# Side-chain replacements in a minibinder for an ArsR-family regulator

The target is an ArsR-family transcriptional regulator containing a helix-turn-helix domain, from Haloarculaceae.

Target sequence: MADLRDDLVYERQADLCQVFSNPKRLKLLELLQSGDEYSVSQLQGATDLPQSTVSRHLQLMRDRGVVHKRDDGVHSYYALADDRIATSMGLMREILADQLEREPGAPSVQP

Starting binder sequence: SPETPDERVIRRMKISALRRQIAFLERYLGILERRARRYAEAGDREGAEGDQRAAAELRRRLRELRAELAELERQEQ

In silico complex, binder last:
């Protein structure tokens, strides 16, 4: 249990939460939330992001413990590290939907 | 030439993502349309027109996404 004067827990939690503050990382996580594992090539093809961008975000998410990497000697595959990550994203999506239902002036969906 | 296994997986990933995105945006469109009607019934012309403009933009985006999904689903046969 964190003491309010002990910043380490808050700092570690903030580092973890930072993973979810980028739309590209959220797209990658959405693809992974099926519970399947995917290679960088598959994630790149499904998101149309540059390979270097996909690799950089996967590395960051791995460093934060959000995804696991498995090597099979030829390719690297990524999967969610914990089912609760998918649950948390679902809860955040429900909060967003509830806000949209209650508020005037919905988020822009401009092309 | 025959489709590779990776190409099939990528197509299925895209289909799944588009279906989720479309479902969320359809829910949002319904919210805008209901709210525009409530504003109009209350005489709030500015509120009604704002939600109507947002709904029109969203319908256009949904048509684009649905067309993309239909093409990917055709390829899935």
């Amino acid at each position: 249990m964190a003491d309010l004067r002990d910043d380490l827990v808050y700092e570690r939690q903030a580092d973890l939460c930072q993973v979810f503050s980028n739309p590209k990382r959220l797209k990658l996580l959405e693809l992974l939330q099926s519970g399947d594992e995917y290679s960088v090539s598959q994630l790149q093809g499904a998101t149309d992001l540059p390979q270097s961008t996909v690799s950089r975000h996967l590395q960051l998410m791995r460093d934060r413990g959000v995804v696991h990497k498995r090597d099979d000697g030829v390719h690297s595959y990524y999967a969610l590290a914990d089912d609760r990550i998918a649950t948390s994203m679902g809860l955040m999506r429900e909060i967003l939907a509830d806000q949209l239902e209650r508020e005037p002036g919905a988020p822009s969906v401009q092309p | 030439s025959p489709e590779t296994p990776d190409e099939r997986v990528i197509r299925r990933m895209k289909i799944s993502a588009l279906r989720r995105q479309i479902a969320f945006l359809e829910r949002y469109l319904g919210i805008l349309e209901r709210r525009a009607r409530r504003y109009a019934e209350a005489g709030d012309r500015e509120g009604a027109e704002g939600d109507q403009r947002a709904a029109a933009e969203l319908r256009r985006r949904l048509r684009e996404l649905r067309a993309e999904l239909a093409e990917l689903e055709r390829q899935e046969q």

All structures and binding effects described here are computed, and would need experiments to confirm them.

## Along the binder's first helix

Trial 1 makes three replacements in the first helix: I10M, Y28F and I31L. Should they be adopted, the target is predicted to be held more weakly. Originally, binder I10 rests against target Q42 and G45, Y28 against target L100, and I31 against target L100 and E101. The variant cannot be placed reliably on the target, so its contacts offer no explanation. The starting design remains the incumbent, the best so far, on which the next trial builds.

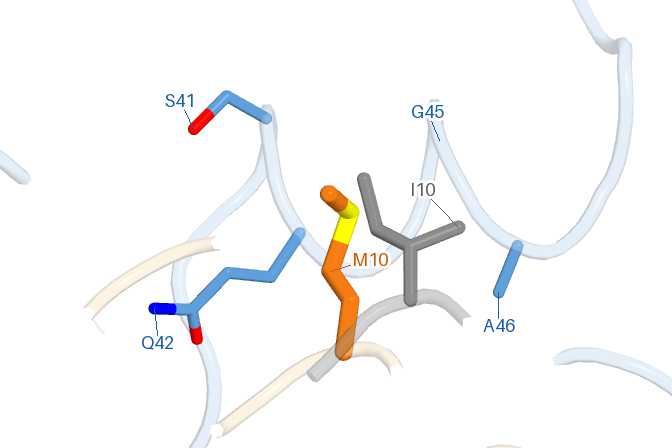
Binder I10M, with the old side chain in gray, the new in orange, and target S41, Q42, G45 and A46 in blue. Each close-up shows one of several predicted models, with close polar atoms joined by dashes; the discussion ignores those that don't recur across predictions.

Trial 2 combines R27K and R35F, and predicted binding holds about level. Binder R27 forms salt bridges with target E94 and E101, whereas lysine merely grazes target A97. Binder R35 only brushes the target, whereas phenylalanine lies against target E101, R102 and P104. The binder also shifts, bringing its Y28 and L32 onto P104. Gains may offset losses, or neither may matter much. The incumbent stays.

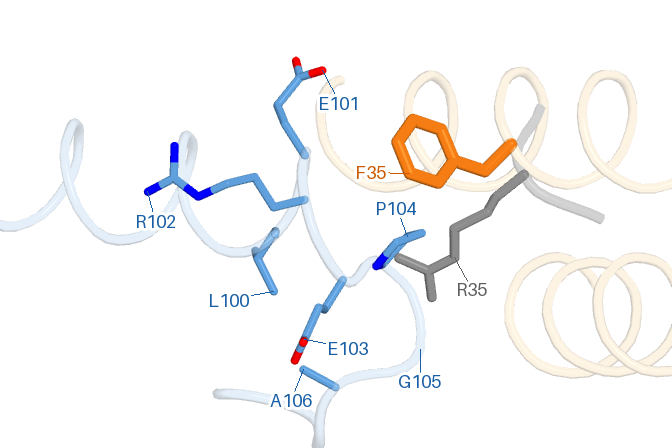
Binder R35F beside target residues L100 through A106.

In trial 3, introducing R35M leaves the predicted affinity about the same. Methionine settles against target P104, in the loop following a target helix. A nonpolar side chain suits a proline ring, but this contact alone appears insufficient, and the replacement is dropped.

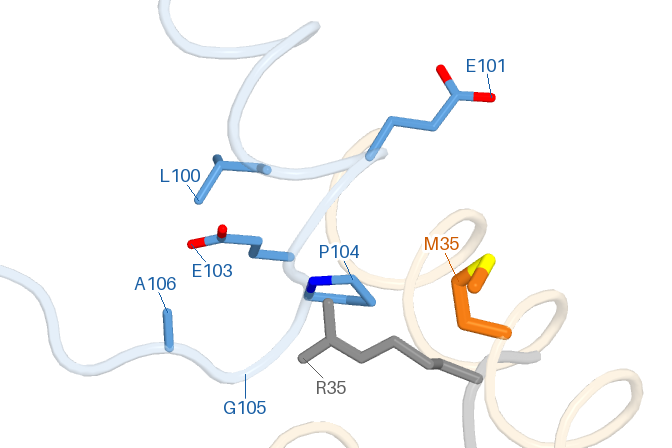
Binder R35M near target L100, E101, E103 and P104.

Trial 4 pairs K14N with R34H. Should both be adopted, the target is expected to be held far more weakly. In the incumbent, binder K14 hydrogen-bonds to the backbone of target G45 and touches A46, while binder R34 just reaches target E101. Shorter side chains might lose that reach, but the variant has no dependable modelled position, and neither replacement can be blamed alone. Both are discarded.

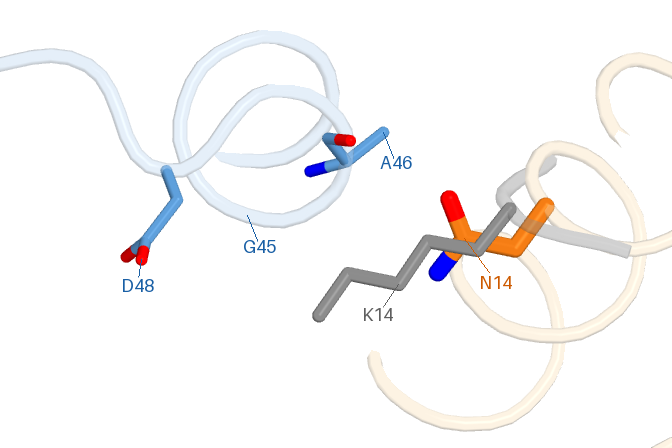
Binder K14N near target G45, A46 and D48.

In trial 5, computed binding with R27H is essentially unchanged. Histidine gives up the salt bridges to target E94 and E101 and only skims A97. These bridges therefore seem to contribute little, perhaps because water competes well for the charged groups. The incumbent keeps R27.

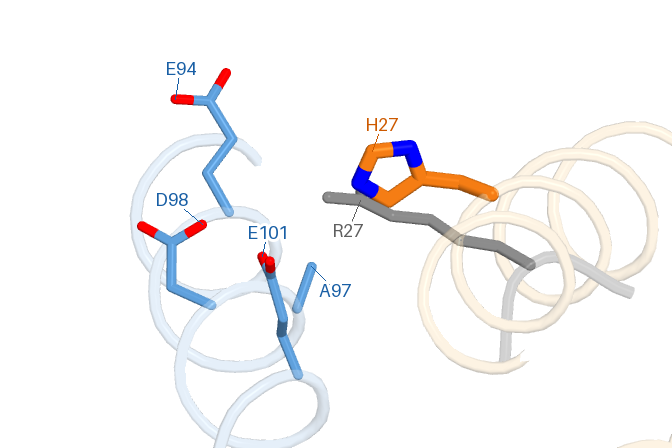
Binder R27H near target E94, A97, D98 and E101.

In trial 6, introducing R35H raises the predicted affinity, and this variant becomes the incumbent. Arginine's glancing contacts give way to a histidine ring seated on target P104. Binder Y28 and L32 also meet that proline, with Y28 hydrogen-bonding to its backbone. A compact ring may help the loop settle against the helix. However, the F35 variant in trial 2 makes similar contacts without a gain, so they do not fully explain the result.

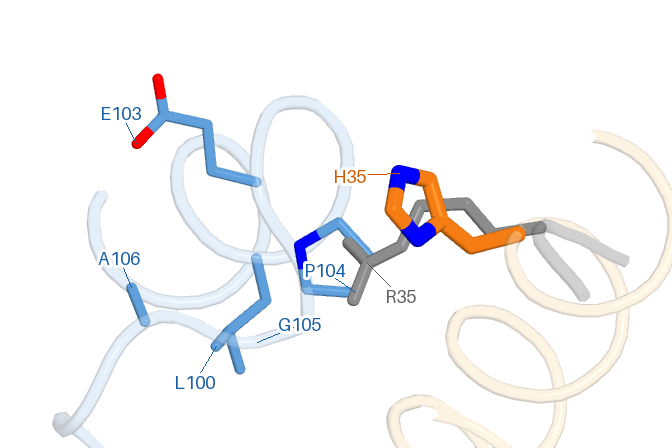
Binder R35H near target L100, E103, P104 and G105.

## The central face and the target's C-terminal loop

Trial 7 brings D6N, R20W and Y28I into the first helix. With these adopted, the modelled grip on the target is far weaker. In the incumbent, binder D6 hydrogen-bonds to target Q42, R20 forms a salt bridge with target E30, and Y28 hydrogen-bonds to the backbone of target P104. Each replacement alters or removes a polar group, but no trustworthy arrangement of the complex emerges to show which matters. None is kept.

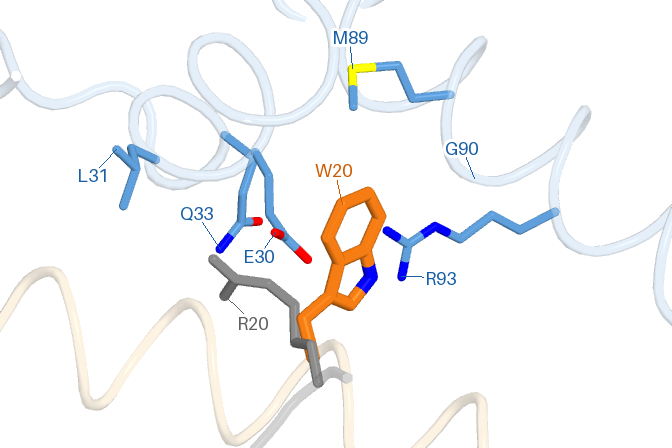
Binder R20W near target E30, L31, Q33 and R93.

Trial 8 combines Q21I and F24Y in the first helix with D51W in the second. Predicted binding improves. Neither Q21 nor D51 touches the target consistently, but I21 meets target E30, and W51 spreads across target L100, E103, G105, A106 and P107. Binder Y24 keeps phenylalanine's contact with target R93 while leaving L96 and L100.

Nearby, binder Y28 releases target P104, binder L32 gains target L100 and P107, and binder I31 gains target A97. The broad tryptophan ring plausibly gives the loop a surface to lie on, although this trial cannot apportion credit. All three replacements enter the incumbent.

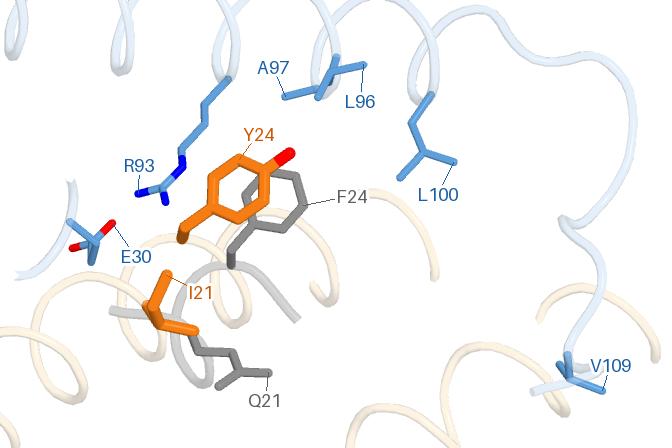
Binder F24Y and Q21I with target E30, R93, L96, A97 and L100.

In trial 9, introducing I10T, Y24F and W51Q lowers the predicted affinity. Binder T10 trades isoleucine's packing against target Q42 for a hydrogen bond to its backbone, and F24 adds contacts with target L96 and A97. Binder Q51 has no lasting hold on the target, and L32 loses target L100 and P107. Reduced packing around the loop is a plausible cause, though the replacements are not separated here. The incumbent stands.

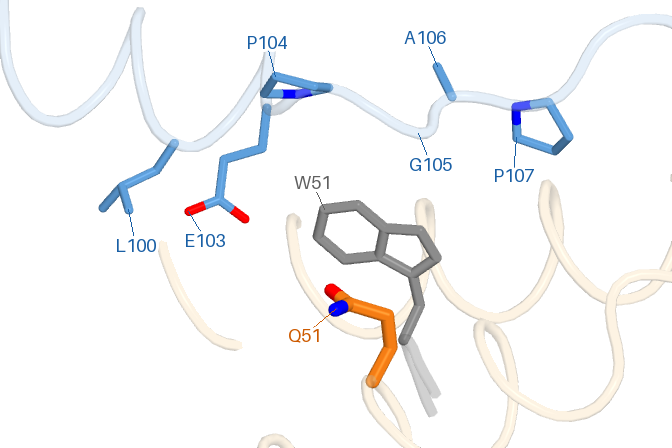
Binder W51Q beside target L100 and residues E103 through P107.

Trial 10 pairs R20E with R34H. Should they be adopted, the target is predicted to be held far more weakly. Binder E20 puts a negative charge beside target E30, where arginine makes a salt bridge. Binder H34 loses the bridge that R34 now forms with target E101, and binder R38 loses its own bridge to that residue. Charge repulsion is a reasonable explanation, but R34H also accompanies the large drop in trial 4, so either replacement may be responsible. Both arginines stay.

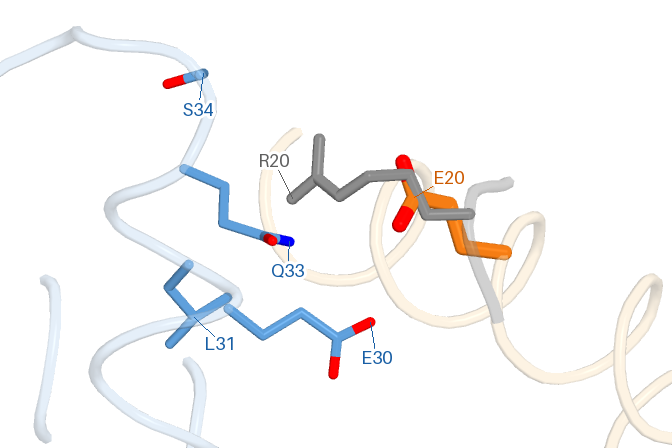
Binder R20E near target E30, L31, Q33 and S34.

In trial 11, computed binding with W51Q alone worsens. Glutamine maintains none of tryptophan's contacts, and binder L32 again parts from target L100 and P107. Binder R38 and Y39 pick up target P107 and G105, respectively, without making up the loss. This comparison isolates position 51 and suggests that its large aromatic surface is valuable. The incumbent retains W51.

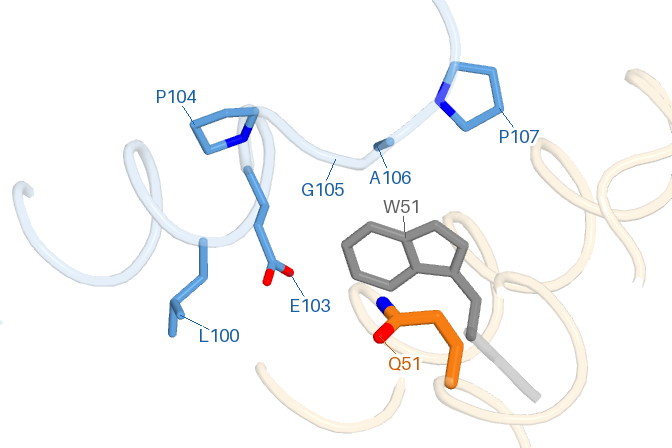
Binder W51Q with target L100, E103, G105, A106 and P107.

## The target surfaces around Q42 and L100

In trial 12, introducing D6G near the start of the first helix lowers the predicted affinity. Aspartate touches and hydrogen-bonds to target Q42, while glycine has no side chain with which to do so. Glycine's flexibility may also loosen the end of the helix. The incumbent keeps D6.

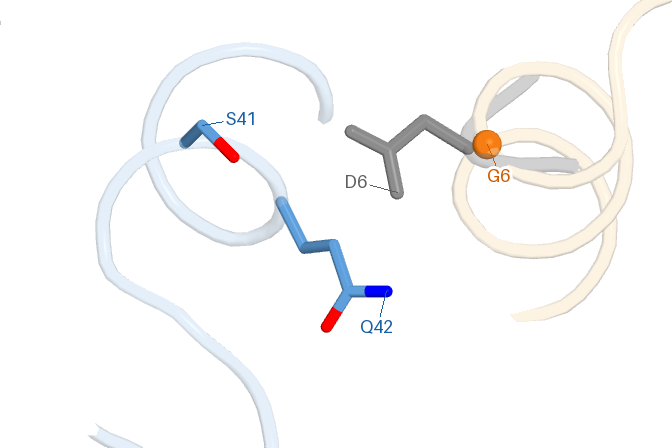
Binder D6G near target S41 and Q42.

Trial 13 places K14S and L32M in the first helix. Should both be adopted, the target is expected to be held more tightly. Serine makes only faint contact with target A46, where lysine rests, and methionine keeps leucine's contact with target L100 but not P107. Meanwhile, binder M13 leaves target A46 and meets target S34, adding a backbone hydrogen bond, and binder S16 also reaches S34. The benefit may come from this resettling of neighbors, but cannot be assigned to either replacement. Both join the incumbent.

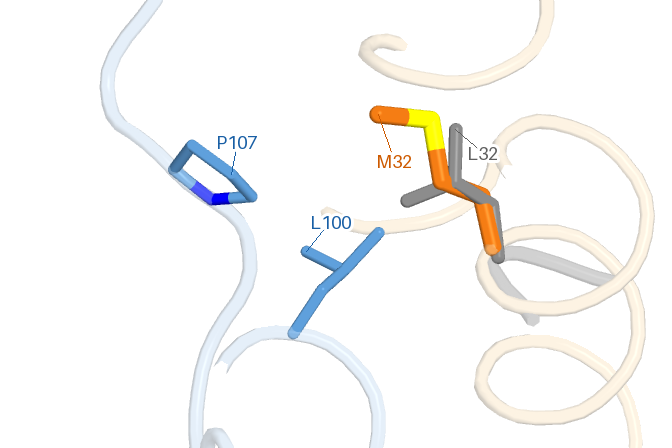
Binder L32M near target L100 and P107.

In trial 14, predicted binding with I10A worsens. Alanine still touches target G45 and A46 but no longer reaches Q42, and a new hydrogen bond from binder D6 to target S41 does not compensate. The small residues on this target helix probably leave room that isoleucine fills better. I10 is retained.

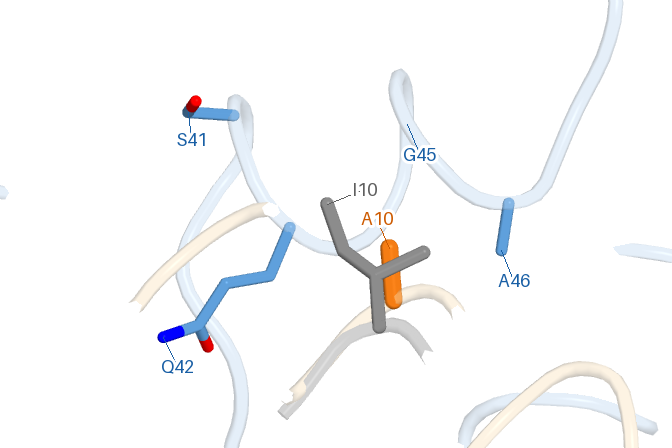
Binder I10A near target S41, Q42, G45 and A46.

In trial 15, introducing M13I, I31G and M32F sharply lowers the computed affinity. Binder M13 nestles among target L31, S34, Y38, Q42 and L43, of which the shorter, branched isoleucine keeps only L31 and Y38. Binder G31 gives up most of isoleucine's contact with target A97, L100 and E101, while F32 still meets L100. Packing thins at both patches, which probably explains the drop without singling out a replacement. The incumbent is unchanged.

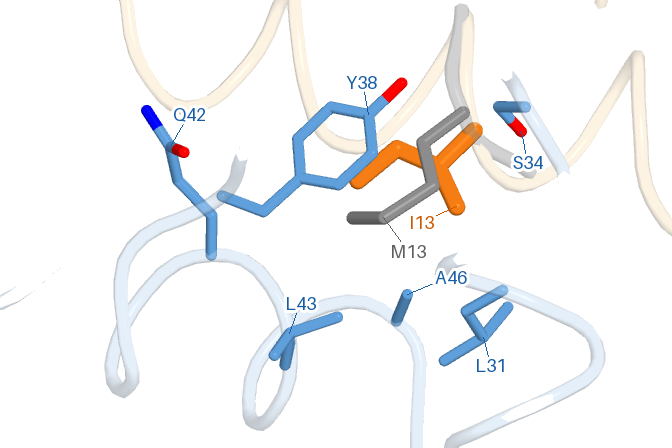
Binder M13I among target L31, S34, Y38, Q42, L43 and A46.

Trial 16 tests S16H in the first helix. Should it be adopted, the target is predicted to be held about equally tightly. Serine and histidine both lie against target S34, so the larger ring appears to add little, and S16 stays.

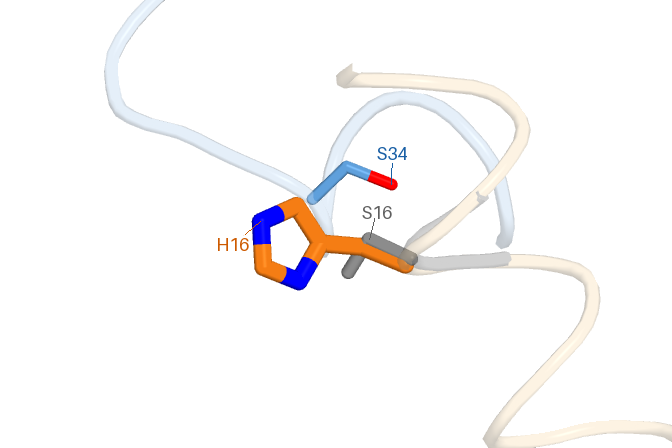
Binder S16H beside target S34.

## The whole interface

The best design is the incumbent from trial 13, which carries K14S, Q21I, F24Y, L32M, R35H and D51W. It is predicted to bind far better than the starting design, and its interface is modelled with confidence.

Final binder sequence: SPETPDERVIRRMSISALRRIIAYLERYLGIMERHARRYAEAGDREGAEGWQRAAAELRRRLRELRAELAELERQEQ

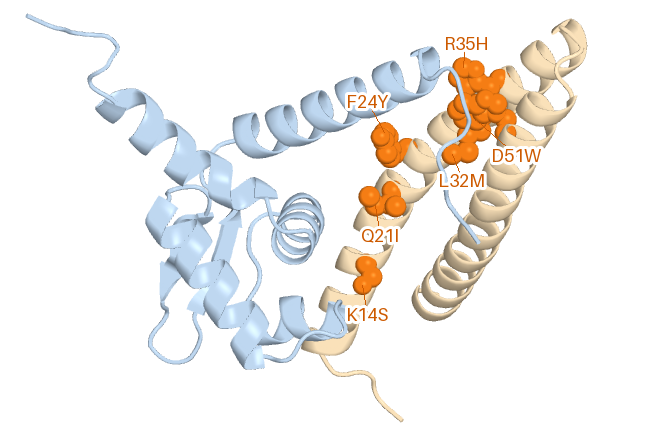
The final complex, with the target in pale blue, the binder in pale orange, and side chains that differ from the start as orange spheres.

The predictions favor a long binder helix that spans two target patches, with a second helix supporting the target's C-terminal loop. Around target Y38 and Q42, they favor a hydrogen-bonding D6 and a bulky nonpolar I10, each supported by a single replacement. Around target L100 and the loop, they favor a broad aromatic W51 and histidine at binder position 35, also tested individually.

Combined replacements give less direct support to a long, flexible M13, a small S14, nonpolar I21, I31 and M32, and tyrosines at binder positions 24 and 28. The same caution applies to the positive charges of binder R20 and R34, which face target E30 and E101. Binder positions 16 and 27 appear tolerant of the residues tried.

The predictions argue against trimming side chains at binder positions 6, 10 and 51 and, less certainly, against branching at 13, glycine at 31, histidine at 34 or a negative charge opposite target E30.